# Substitutions at the interface of an antibody Fv and a DUF982 protein

The target is a DUF982 domain-containing protein from the Rhizobium/Agrobacterium group, possibly represented here by a single domain. Its modelled binding site is largely helical, with some loop residues, and mixes charged, polar and hydrophobic side chains.

Target sequence: MFRRYVRDYDLPLLGGDMDMCQKVFDIVCAQLHIEAGSELESRLAANIIQFYKQGFPSEPQLMIMARTVAIS

The binder is an antibody Fv, comprising the variable domains of a heavy chain (HC) and a light chain (LC).

Starting design: VH: QVQLVQSGAEVKKPGSSVKVSCKASGYTFSSFAIEWVRQAPGQGLEWMGIIVPKRGTTDYNQRFKGRVTITADESTSTAYMELSSLRSEDTAVYYCARPKKDGLGAFELWGQGTLVTVSS VL: DIVMTQTPLSLSVTPGQPASISCRSSQSLVDIYGNILVHWYLQKPGQSPQLLIYEVSKRASGVPDRFSGSGSGTDFTLKISRVEAEDVGVYYCMQFMSSLTTFGQGTKLEIK

Numbering runs sequentially along each chain. All structures and effects on binding are computational predictions, not measurements. Each candidate is built on and compared with the reference, the best design so far.

## HC loops around target A30 to H33

The first candidate carries HC F32->L in CDR-H1, where the phenylalanine rests against target H33. It is predicted to bind better and becomes the reference. Leucine keeps that contact, and HC P99 gains a backbone hydrogen bond to target H33, although HC V52 and HC L104 lose their packing against target D26 and L32, respectively. The smaller side chain may let the histidine settle closer to CDR-H3.

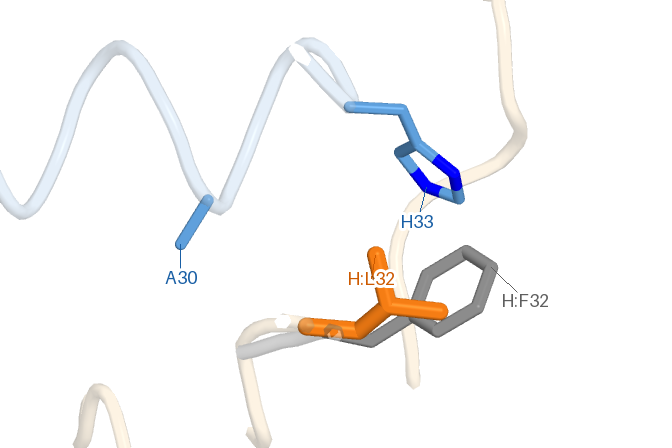
HC F32->L beside target A30 and H33, with the old side chain in gray, the new one in orange and target residues in blue. Throughout, dashed lines are the polar contacts of just the one model drawn; the text follows the consensus of the predictions, so the two can differ.

In HC E35->D/HC T58->P, the original glutamate hydrogen-bonds to target Q31, while the threonine only grazes target K23 and I27. Predicted binding is much weaker, and the complex cannot be modelled reliably. Aspartate may be too short to reach the glutamine, or proline may distort the backbone near CDR-H2; their effects cannot be separated.

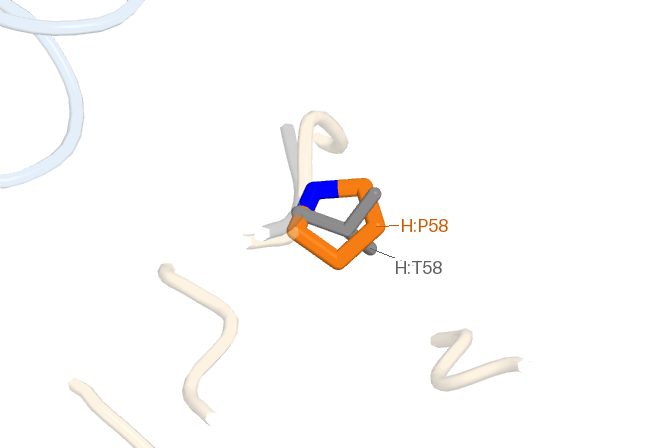
HC T58->P, with the candidate superimposed on the pose of the reference.

HC P99->Q replaces the CDR-H3 proline that lies against target Q31 and makes a backbone hydrogen bond to target H33. The result is a predicted loss. Glutamine retains both interactions, and HC L104 gains packing against target L32 and R67, so the contacts do not explain the outcome. Proline's rigidity may help hold the loop in shape.

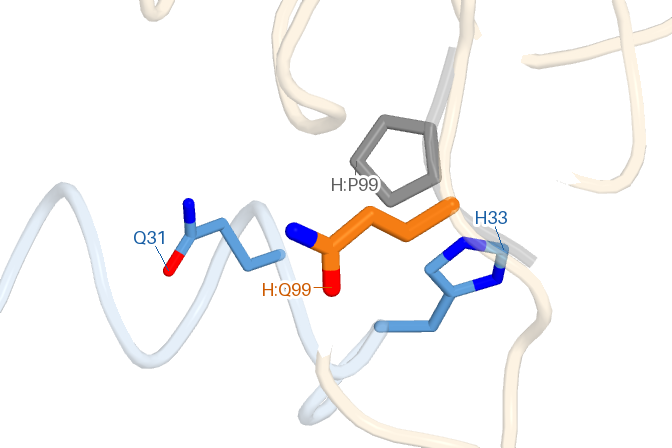
HC P99->Q with target Q31 and H33.

## CDR-H2 and the margins of the site

The next candidate is HC R55->Y/LC S99->Y. The arginine forms a salt bridge with target D26 and contacts target M1 and Q22, while the serine meets target P60. The pair is predicted to weaken binding. HC Y55 touches target M1 and D26 without pairing charges, and LC Y99 spreads over target P60, M63 and I64. The lost salt bridge plausibly outweighs the added hydrophobic contact, though neither substitution is tested alone.

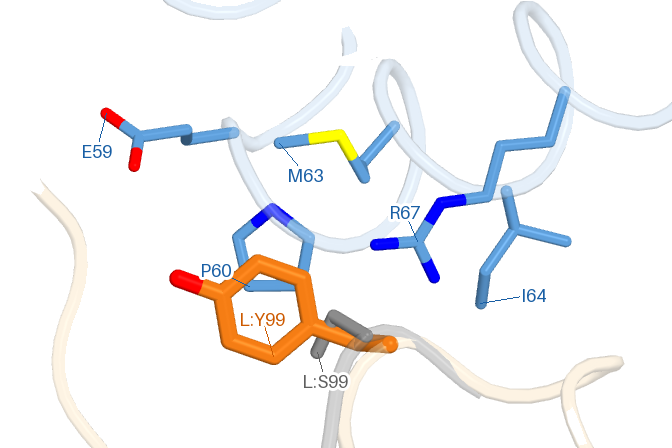
LC S99->Y with target E59, P60, M63, I64 and R67.

HC L32->M/LC I32->L alters the leucine beside target H33 and an isoleucine that brushes target T68. This candidate is expected to be a much weaker binder. Methionine still meets the histidine, whereas LC L32 makes no persistent target contact. Such small differences hardly account for the loss, which may reflect methionine's flexibility or a change in the shape of CDR-L1.

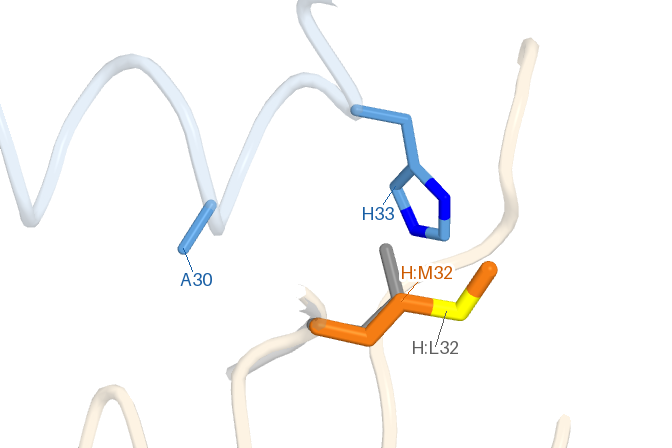
HC L32->M with target A30 and H33.

HC S31->D changes a serine that makes only marginal contact with target A30. Predicted binding is weaker. Aspartate is equally peripheral, so the contacts offer no explanation, although added negative charge may be unwelcome here.

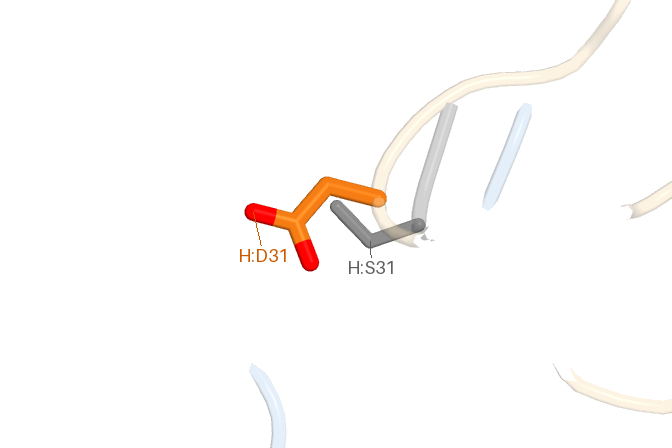
Close-up of HC S31->D.

HC D59->Q replaces an aspartate that forms a salt bridge with target K23 but also lies near the like-charged target E59. The outcome is a large predicted loss. Glutamine lies against target K23 and I27 but carries no charge, which suggests that attraction to the lysine matters more than relief from the nearby repulsion.

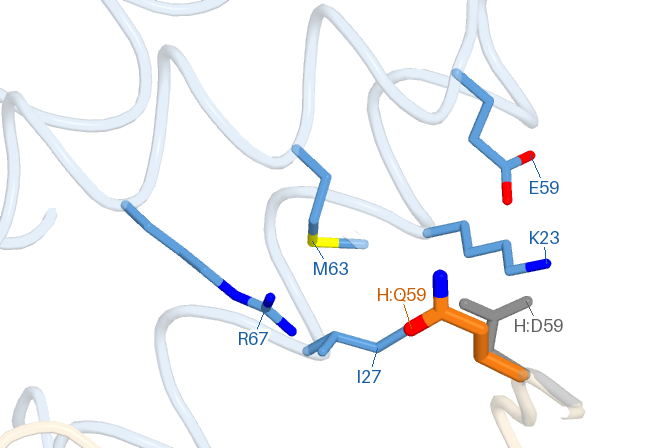
HC D59->Q with target K23, I27, E59, M63 and R67.

## CDR-H1 and CDR-L3 around target Q31

In HC A33->S/LC M97->A, the original alanine sits against target A30, and the methionine only skims target I64. The candidate is expected to be a stronger binder, and both substitutions pass into the reference. HC S33 keeps its contact with target A30 and adds a hydrogen bond between their backbones. HC V52 regains its packing against target D26, while HC P99 loses its bond to target H33. Because the new bond does not use the serine hydroxyl, a small shift of the loop seems likely, but either substitution could be responsible for the gain.

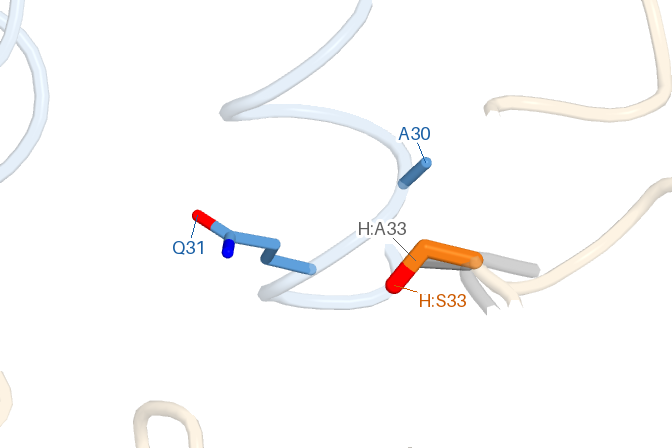
HC A33->S with target A30 and Q31.

HC S30->N concerns a serine with no sustained target contact. Predicted binding is essentially unchanged, and the reference keeps serine. Asparagine also stays clear of the target, which probably explains the neutral result.

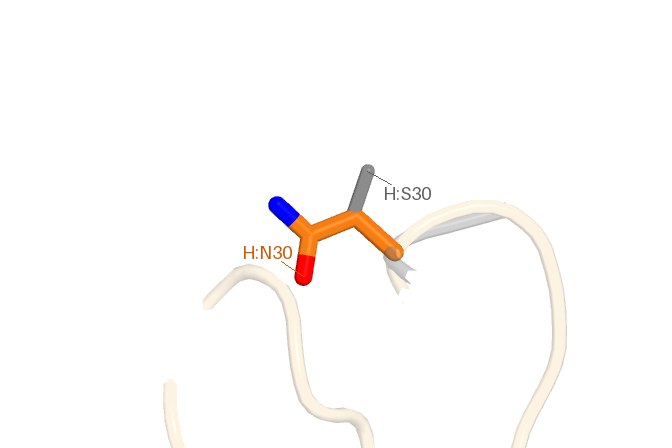
Close-up of HC S30->N.

HC E35->Y puts an aromatic ring in place of the glutamate that hydrogen-bonds to target Q31. The candidate is predicted to bind far worse, and no dependable binding geometry emerges. Tyrosine presumably cannot reproduce the carboxylate's interaction in the space available.

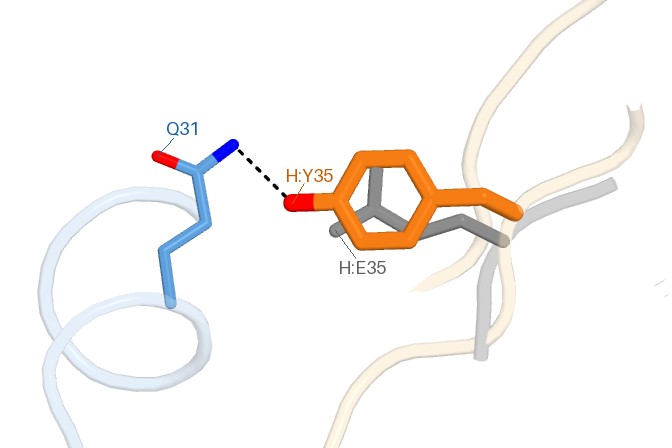
HC E35->Y with target Q31.

LC F96->D exchanges the CDR-L3 phenylalanine nestled against target Q31, L32 and R67. Predicted binding is far weaker, and the placement of the Fv becomes uncertain. Aspartate could in principle pair with the arginine, but that apparently does not compensate for removing the ring's broad nonpolar surface.

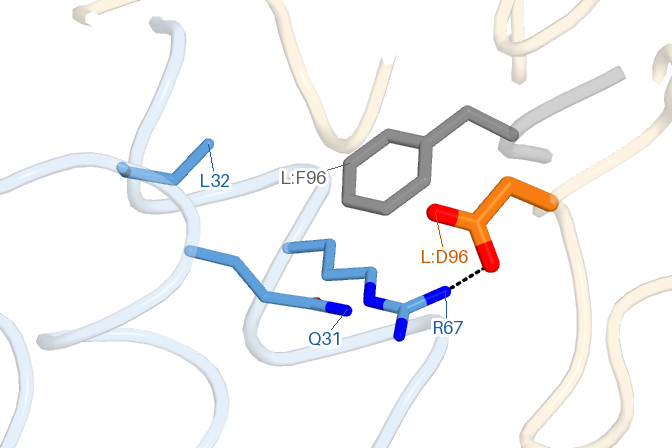
LC F96->D with target Q31, L32 and R67.

HC E35->Q turns the hydrogen-bond partner of target Q31 into an amide of similar size. This brings a large predicted loss, with no trustworthy model of the complex. Together with the tyrosine and aspartate candidates, it suggests a need for both the charge and the reach of glutamate, although the evidence on reach is confounded by the accompanying proline.

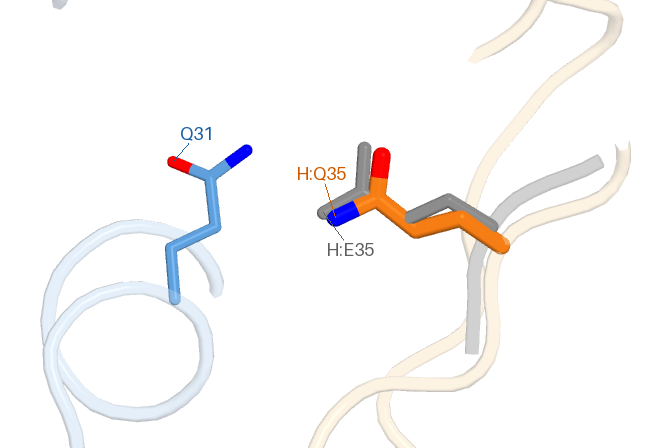
HC E35->Q with target Q31.

## LC loops and target R67 to S72

LC Y33->Q replaces a CDR-L1 tyrosine that covers target T68 and S72. The candidate is predicted to bind worse. Glutamine scarcely reaches target T68, although LC I32 now presses against that residue. The flat ring probably supplies a surface that a flexible polar side chain cannot match.

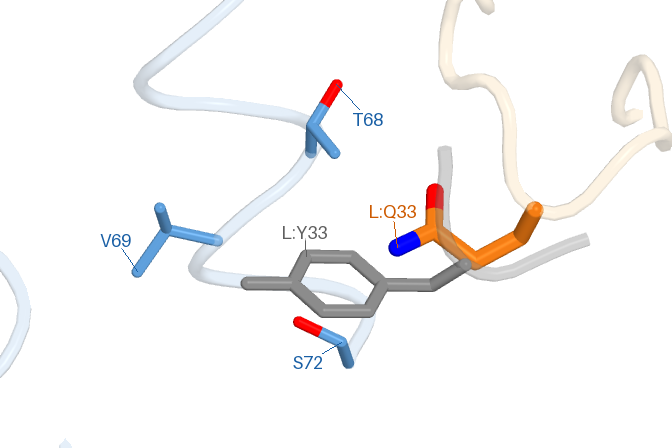
LC Y33->Q with target T68, V69 and S72.

LC F96->L places an aliphatic residue where the ring meets target Q31, L32 and R67. It is predicted to weaken binding greatly. Leucine makes only glancing contact with target Q31 and R67. HC L104 gains target L32, but packing is lost between HC S33 and target A30, LC D31 and target T68, and LC N35 and target I71. Since neither leucine nor aspartate stands in for it, the ring's size and shape appear to help seat both chains.

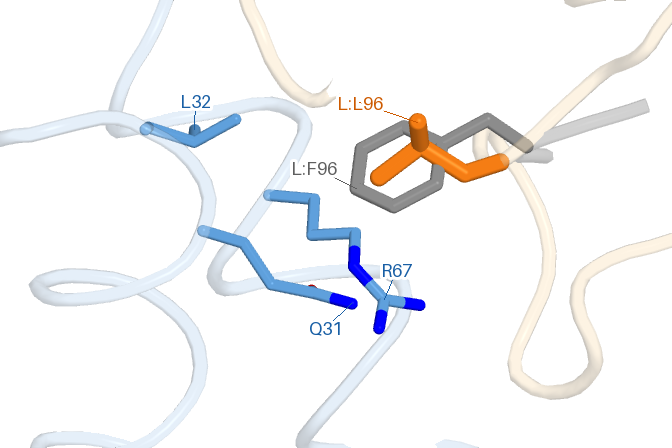
LC F96->L with target Q31, L32 and R67.

In HC S31->W/LC S98->N, the HC serine lightly touches target A30 and H33, and the LC serine makes a backbone hydrogen bond to target R67. The candidate is expected to be a far weaker binder, and its contacts cannot be assigned with confidence. Tryptophan may crowd the rim, or asparagine may disturb CDR-L3.

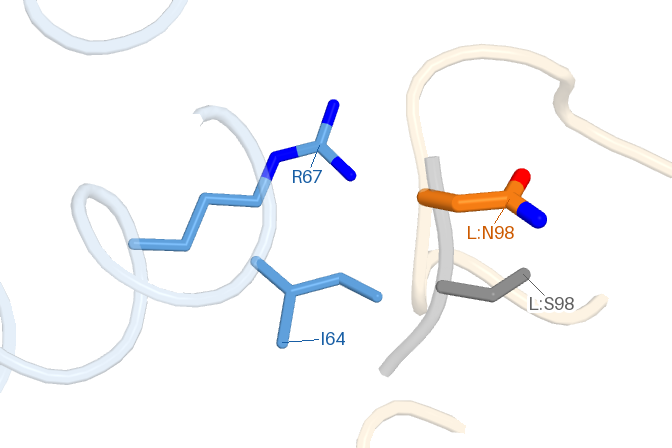
LC S98->N with target I64 and R67.

LC V56->A shortens a CDR-L2 residue that has no consistent contact with the target. The result is a predicted gain, and the candidate becomes the reference. Alanine does not engage the target either, but LC N35 gains a hydrogen bond to the backbone of target I71, and LC F96 gains a backbone hydrogen bond to target R67. LC L37 loses its packing against target I71. The effect is probably indirect, through an adjustment of neighbouring loops.

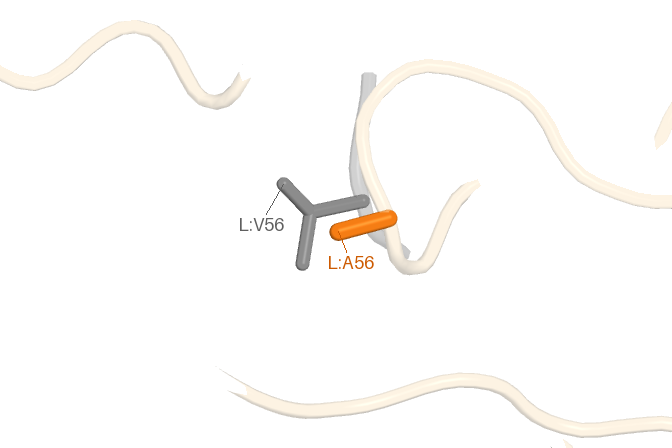
Close-up of LC V56->A.

## The interface as a whole

The best design carries HC F32->L/HC A33->S/LC V56->A/LC M97->A and is predicted to bind far better than the starting Fv.

Final design: VH: QVQLVQSGAEVKKPGSSVKVSCKASGYTFSSLSIEWVRQAPGQGLEWMGIIVPKRGTTDYNQRFKGRVTITADESTSTAYMELSSLRSEDTAVYYCARPKKDGLGAFELWGQGTLVTVSS VL: DIVMTQTPLSLSVTPGQPASISCRSSQSLVDIYGNILVHWYLQKPGQSPQLLIYEASKRASGVPDRFSGSGSGTDFTLKISRVEAEDVGVYYCMQFASSLTTFGQGTKLEIK

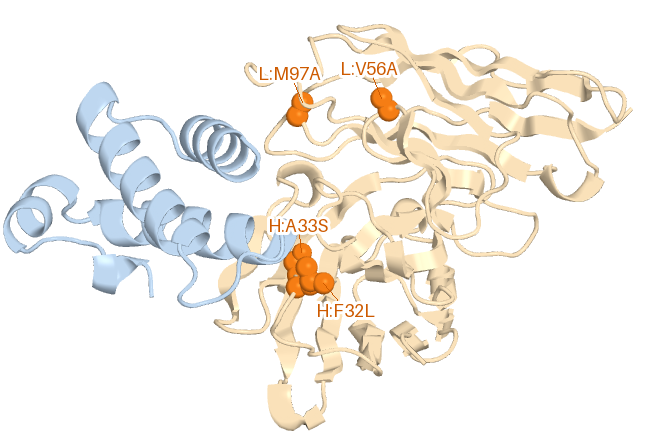
The final complex, with the target in pale blue, the binder in pale orange and side chains that differ from the start as orange spheres.

The predictions favor a binder that holds target Q31 with a glutamate at HC 35 and a phenylalanine at LC 96, whose ring also meets target L32 and R67. They favor complementary charges nearby: aspartate at HC 59 for target K23 and, less certainly, arginine at HC 55 for target D26. Proline at HC 99 and tyrosine at LC 33, over target T68 and S72, are each preferred to glutamine.

Around these positions, the predicted gains come from modest substitutions that accompany new hydrogen bonds involving the backbone: leucine at HC 32, alanine at LC 56, and serine at HC 33 together with alanine at LC 97. The predictions argue against neutralizing the acids at HC 35 and HC 59, removing the aromatic rings at LC 33 and LC 96, placing aspartate at HC 31, or assuming that extra packing will repay a lost salt bridge.